A tryptophan on a target loop, flanked by aromatic and charged side chains, sat at the heart of this binding site. The target was an Activator of Hsp90 ATPase homologue 1/2-like C-terminal domain-containing protein from Demequina, and its partner was a 71-residue, three-helix minibinder. All structures and effects on binding were computed, and none was tested experimentally.

Target sequence: MDAVDVPDPALRGEVLNEPDGPVLRFERIVPAGPAAVWEAVTSRDGTAAWSFPLEFEPRAGGSVLFDSGEMGTISGTVVAWDPGALLEYEWGGPEGRWHVRFVIEPAGDSDGSVITFEHLSPDPHHPDYAAGWHWHLDRLEQYLAGDTPAQVPQDEHFEELQRLYSGAEG

Starting binder: QSLLELFKELAQAPTEEEEDRIMDEIREQHLREMREARARGEEPPIDPTQYHQLLFVAEVLRLQALARAAQ

The predicted pose of the binder on its target:
């Protein structure tokens, strides 16, 4: 019987107490340069491959669109647009927004990058916020490595992520 | 009740207590549906990408509605 492919708990995100409230943060080292990471997180084709198909106006104050299909289209705002370095966007508005940030840096003396991903709001109190982002970031790494990210979970991969994050909260 | 109907209820939840109750129900039903599909060798009706997408949209809609009501 083959071993089940399981998530790496060393790659888990952590909730950090910041001055403006709790932040869910992941740090990932990827074998792709900042320009490739930028393409993956900003293009319609890239975002669709690892996460949500997003369409950006490429500037701060521009729009970001997601068509969920059955629950309709939501529109958000680009907060920061610094190619190869910083992408930040939000949906909703100041008091009721979903807000995320990608910081991209070259990985020292290598061809790769360090990606710091943050879910800044809403409060990441439910474990499925973290499990979902962990799963998508694993797929981003697959995409950046030149693999085709899995569209349907194999066996128990997502279920194990849900257990990973549920065991740390009550 | 379908997962999609539960996500629509989540988008309407008026309190954090209702949000948490509905999110827990969604999680339990999604796990059950994934396990059942896996047992049949089939794809689940809603895969984890769709699950996270629907959670995202439902919460955005919910937070927008609460912000409007507070004005």
């Amino acid at each position: 019987m083959d071993a089940v492919d399981v998530p790496d708990p060393a790659l888990r995100g952590e909730v950090l107490n910041e001055p403006d409230g709790p932040v869910l943060r992941f740090e990932r080292i990827v074998p792709a340069g900042p320009a490739a990471v930028w393409e993956a997180v900003t293009s319609r084709d890239g975002t669709a491959a690892w996460s949500f198909p997003l369409e950006f106006e490429p500037r701060a104050g521009g729009s970001v669109l997601f068509d969920s299909g059955e629950m309709g289209t939501i529109s958000g705002t680009v907060v920061a647009w610094d190619p190869g370095a910083l992408l930040e966007y939000e949906w909703g508005g100041p008091e009721g927004r979903w807000h995320v940030r990608f910081v991209i840096e070259p990985a020292g003396d290598s061809d790769g990058s360090v990606i710091t991903f943050e879910h800044l709001s809403p409060d990441p109190h439910h474990p499925d916020y973290a499990a979902g982002w962990h799963w998508h970031l694993d797929r981003l790494e697959q995409y950046l490595a030149g693999d085709t990210p899995a569209q349907v979970p194999q066996d128990e991969h997502f279920e194990e992520l849900q257990r990973l994050y549920s065991g740390a909260e009550g | 009740q379908s997962l999609l109907e539960l996500f629509k209820e989540l988008a309407q939840a008026p309190t954090e207590e209702e949000e948490d109750r509905i999110m827990d129900e969604i999680r339990e039903q999604h796990l059950r549906e994934m396990r059942e599909a896996r047992a049949r060798g089939e794809e689940p009706p809603i895969d984890p990408t769709q699950y996270h997408q629907l959670l995202f949209v439902a919460e955005v809609l919910r937070l927008q509605a609460l912000a409007r009501a507070a004005q």

Binder helix 3 lay against that tryptophan, Trp98, and the target's Phe52, Phe66, Ile74 and Trp91. Helix 2 ran past target His126, Asp128 and Glu159, while helix 1 touched target Glu70 and Met71. Each step was compared with the parent sequence, meaning the best design up to that point.

## Step 1: E43P

Following E43P, the complex was predicted to be more stable. Glu43, in the binder loop before helix 3, had rested on target Val152, whereas proline made no lasting contact. The contacts did not explain the gain, though proline may have stiffened the loop. The mutation was kept.

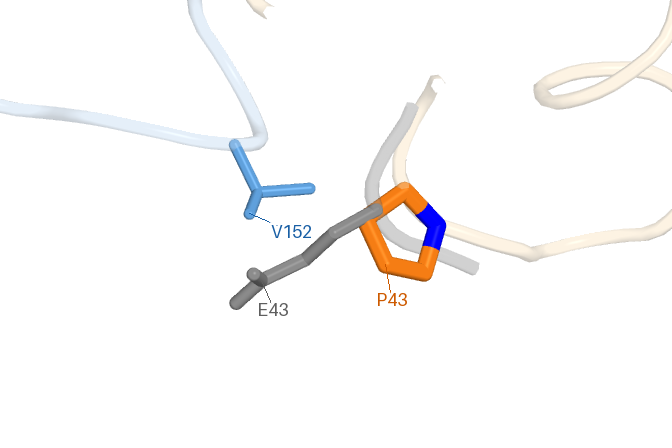
E43P beside target Val152, with the old side chain in gray, the new one in orange and the target in blue. Here and below, any dashes link polar atoms that lie close in one sampled model; the text goes by what most predictions agree on, which may be fewer bonds.

## Step 2: L4I

The L4I variant seemed, in the model, to bind about as strongly as the parent sequence. Leu4 in binder helix 1 had touched target Glu70 and Met71, and isoleucine reached only Glu70, suggesting that this particular methionine contact mattered little. Leucine stayed.

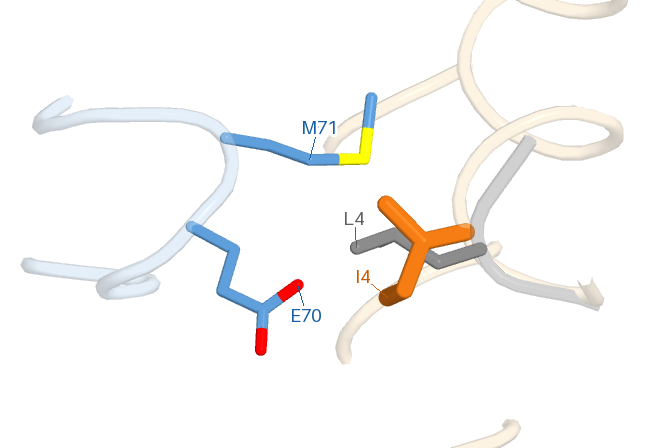
L4I with target Glu70 and Met71.

## Step 3: E19S and R27Y

The binder with E19S and R27Y was expected to bind less avidly than the parent sequence. In binder helix 2, Ser19 lost the glutamate's hydrogen bond to target Tyr129. Tyr27 lay against target His126, Asp128 and Gln162, but lacked arginine's salt bridge to Asp128 and hydrogen bond to the Gln162 backbone. Either mutation could have been responsible, and both were dropped.

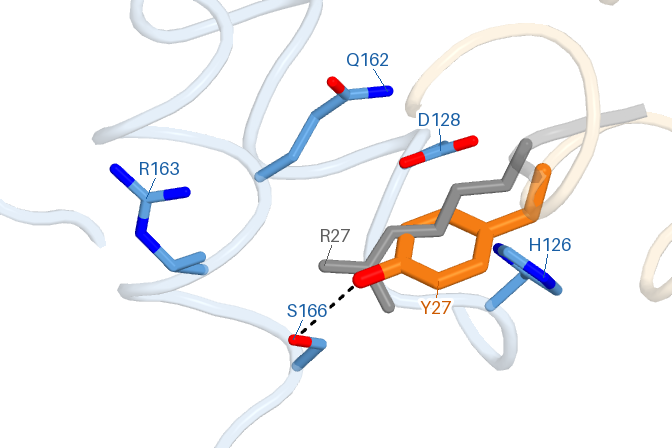
R27Y among target His126, Asp128 and Gln162.

## Step 4: A11N and L55F

Predicted binding strength for the A11N and L55F variant was lower than for the parent sequence. Position 11 in binder helix 1 only grazed target Met71, before and after. In helix 3, Phe55 kept leucine's contact with target Asp128 and added Trp98 and Tyr129, while binder Glu19 and Met23 lost their hold on Tyr129. The larger ring may have displaced its neighbors, but its effect was not isolated. Neither mutation was kept.

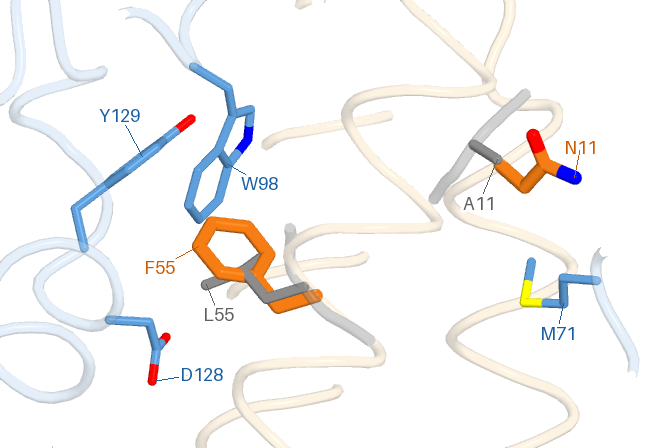
L55F and A11N with target Met71, Trp98, Asp128 and Tyr129.

## Step 5: F56M

Following F56M, the modeled complex was more stable. Phe56 in binder helix 3 had nestled among target Phe52, Phe66, Ile74, Trp91 and Trp98. Methionine retained the aromatic partners, and its flexible, nonpolar chain perhaps fitted between them more comfortably than a rigid ring. Met56 joined the parent sequence.

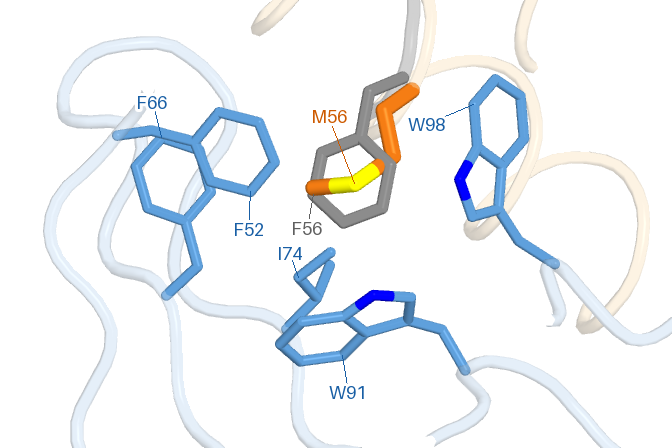
F56M among target Phe52, Phe66, Ile74, Trp91 and Trp98.

## Step 6: M56Y

The M56Y variant was predicted to bind less strongly than the parent sequence. Tyrosine reached target Trp133 and hydrogen-bonded to Trp91, but gave up Phe66. Binder Glu19 and Asp24 also lost hydrogen bonds to the target. A bulky ring with a polar tip apparently suited this pocket less well, so methionine remained.

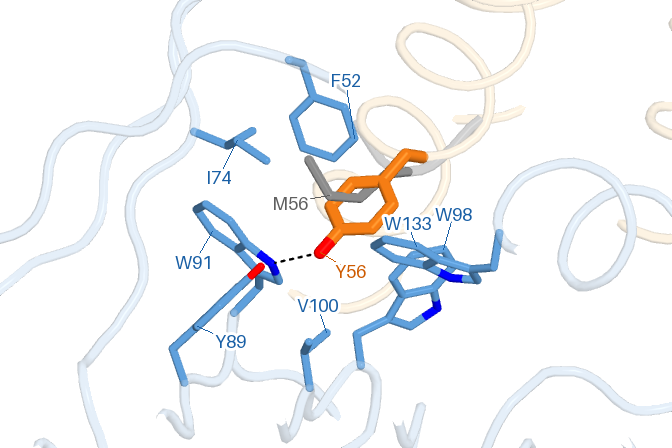
M56Y with target Phe52, Trp91, Trp98 and Trp133.

## Step 7: M34L and Q53G

With M34L and Q53G, the binder was expected to bind more avidly than the parent sequence. Met34 in binder helix 2 had lacked a steady partner, whereas leucine settled against target Phe158 and Glu159. In helix 3, Gly53 surrendered glutamine's hydrogen bond to the target Ser51 backbone and most of its contact with Phe52 and Phe66. New hydrophobic packing, relief of crowding or both could have helped. The two mutations were carried forward together.

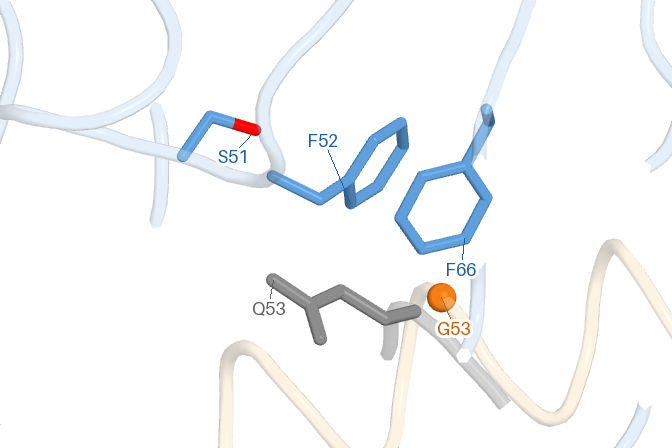
Q53G beside target Ser51, Phe52 and Phe66.

## Step 8: E59I

Computed binding strength for E59I was lower than for the parent sequence. Glu59 in binder helix 3 had formed a salt bridge with target Arg97 and hydrogen bonds with Trp98 and Tyr129. Isoleucine still touched both aromatic residues, but that packing probably could not replace the polar bonds. Glutamate was retained.

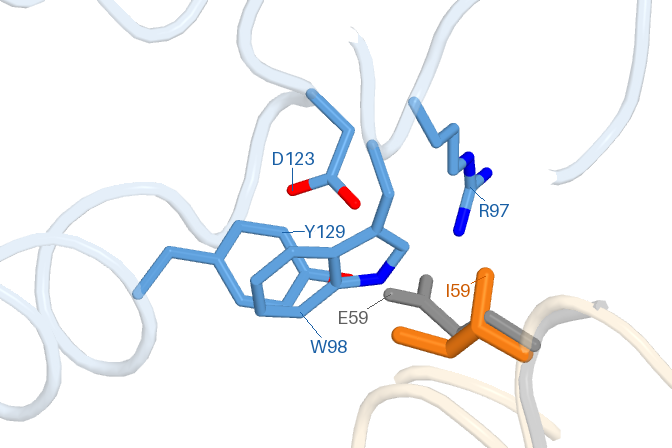
E59I with target Arg97, Trp98 and Tyr129.

## Step 9: A11V

Following A11V, the complex was predicted to be about equally stable. Like alanine, valine at this helix 1 position scarcely reached target Met71, so its extra carbons seemingly found nothing useful to cover. The parent sequence was unchanged.

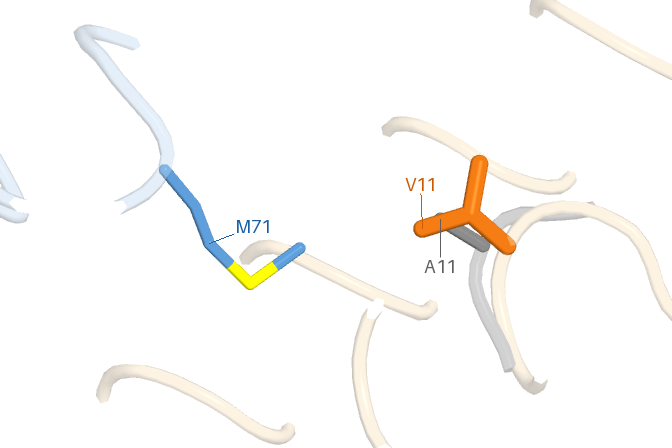
A11V near target Met71.

## Step 10: R35Q and R38I

The R35Q and R38I variant seemed, in the model, to bind far less strongly than the parent sequence. In binder helix 2, Gln35 gained a hydrogen bond to target Glu159, which Arg35 had only brushed. Ile38 still touched target Asp155, but lost arginine's hydrogen bond to that residue's backbone, its contact with Glu156 and its salt bridge to Glu159. Removing positive charge beside this acidic patch was a plausible cause, though the mutations were not tried separately. Both were discarded.

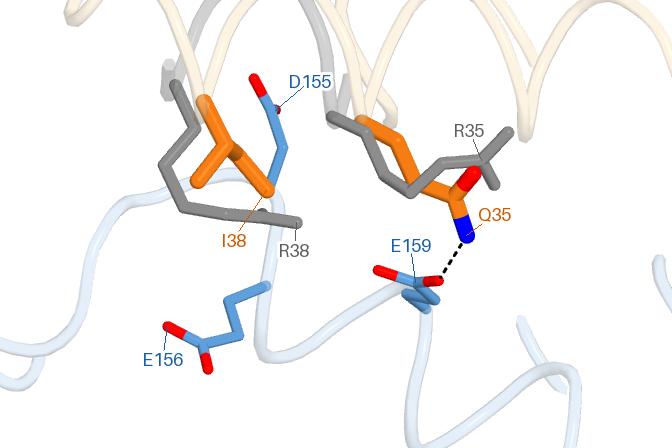
R38I and R35Q with target Asp155, Glu156 and Glu159.

## Step 11: R27E

The binder with R27E was expected to bind less avidly than the parent sequence. Binder Arg27 had paired with target Asp128, and glutamate put a negative charge beside that same carboxylate. Attraction presumably became repulsion, and the tyrosine in step 3 had also forfeited this salt bridge. Arginine stayed.

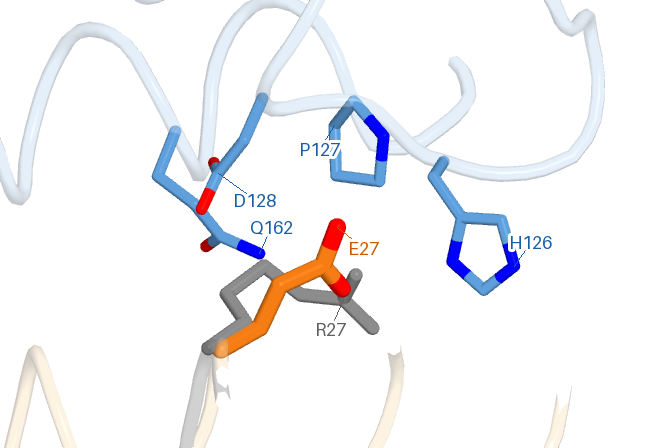
R27E beside target His126, Pro127, Asp128 and Gln162.

## Step 12: V60H

Modeled binding strength for V60H fell below that of the parent sequence. Both side chains at this helix 3 position touched target Ile74 and Trp91, so their contacts offered no clear explanation. Histidine may have been too large or polar for that surface, and it was not adopted.

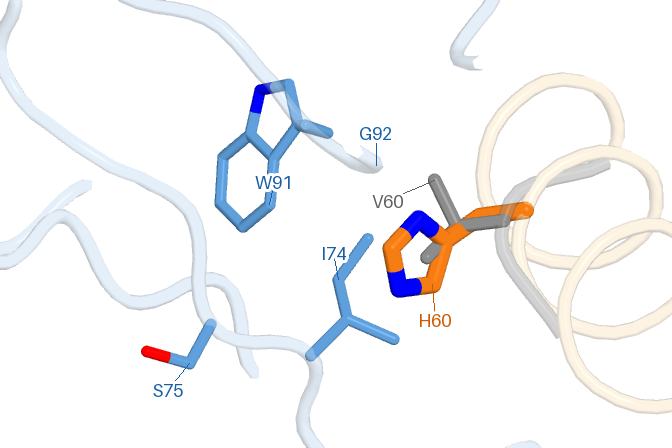
V60H with target Ile74 and Trp91.

## Step 13: L55V and M56E

Following L55V and M56E, the predicted complex was far less stable. In binder helix 3, the shorter Val55 lost target Trp98 and Asp128. Glu56 kept target Trp91 and Trp98 and hydrogen-bonded to Tyr129, but lost Phe52, Phe66 and Ile74, all of which methionine touched by this stage. Placing a charge in a hydrophobic pocket was probably costly, although valine may have shared the blame. Neither was kept.

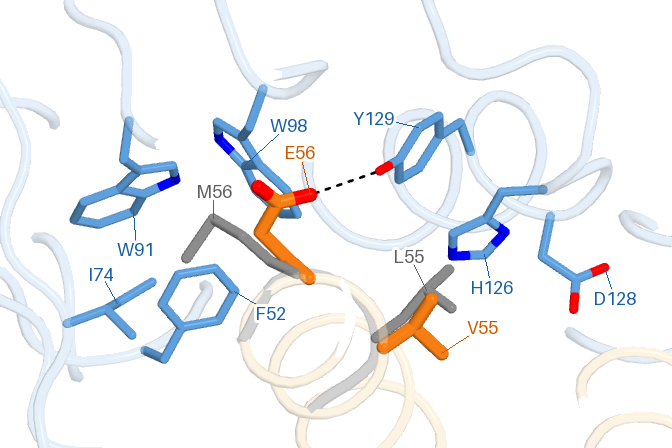
M56E and L55V among target Phe52, Trp91, Trp98, Asp128 and Tyr129.

## Step 14: E59M

The E59M variant was predicted to bind far less strongly than the parent sequence. Methionine merely skimmed target Tyr129 and made none of glutamate's bonds to Arg97, Trp98 or Tyr129. It also lacked the packing that isoleucine had offered, which might explain the larger penalty. Binder Glu59 remained.

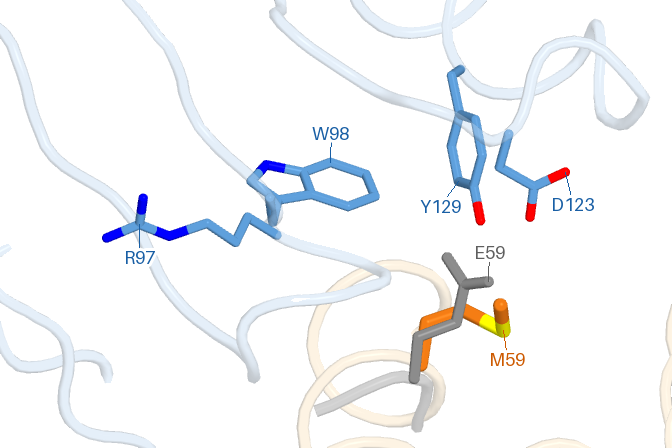
E59M with target Arg97, Trp98 and Tyr129.

## Step 15: P43I and L55V

The binder with P43I and L55V was expected to bind far less avidly than the parent sequence. Pro43 in the binder loop had hardly touched target Val152, while Leu55 in helix 3 had leaned on target Trp98 and Asp128. The variant could not be placed reliably on the target, leaving no new contacts to interpret. Both mutations were dropped.

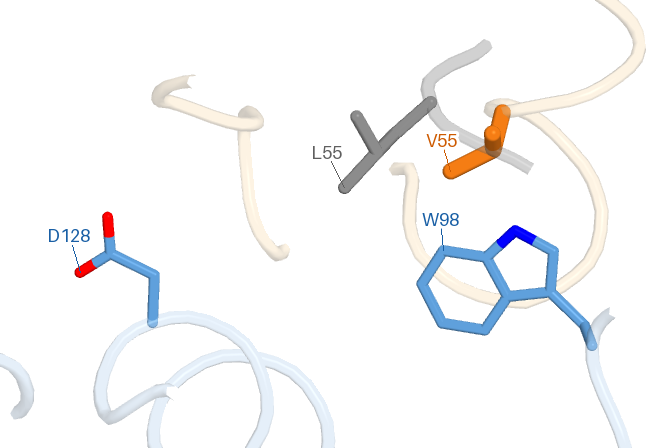
L55V with target Trp98 and Asp128.

## The final design

The best design carried E43P, F56M, M34L and Q53G. It was predicted to bind far better than the starting binder, with a confidently modeled interface.

Final binder: QSLLELFKELAQAPTEEEEDRIMDEIREQHLRELREARARGEPPPIDPTQYHGLLMVAEVLRLQALARAAQ

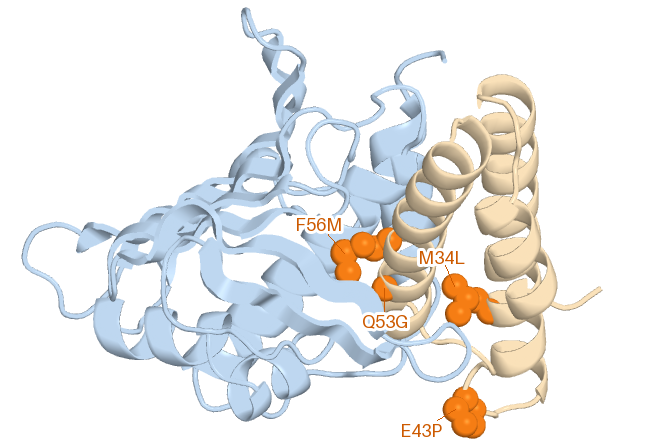
The final complex, with the target in pale blue, the binder in pale orange and the side chains that differ from the start as orange spheres.

## What the predictions favored

At the target's aromatic pocket, the predictions favored nonpolar side chains of moderate size on binder helix 3. Flexible methionine at position 56 outperformed phenylalanine and tyrosine, and valine at 60 outperformed histidine. Binder Leu55 appeared worth preserving, although it was only ever changed alongside another residue.

Around that core, they favored complementary charges: binder Glu59 against target Arg97, binder Arg27 against target Asp128 and, less certainly, binder Arg38 against target Glu159. Proline suited the binder loop at 43, and Leu34 and Gly53 were supported only as a pair. Binder positions 4 and 11 tolerated conservative changes without benefit.

The changes to avoid, by these predictions, were trading salt bridges for hydrophobic contact, placing an acid beside target Asp128, and putting bulky or charged side chains into the pocket around target Trp98.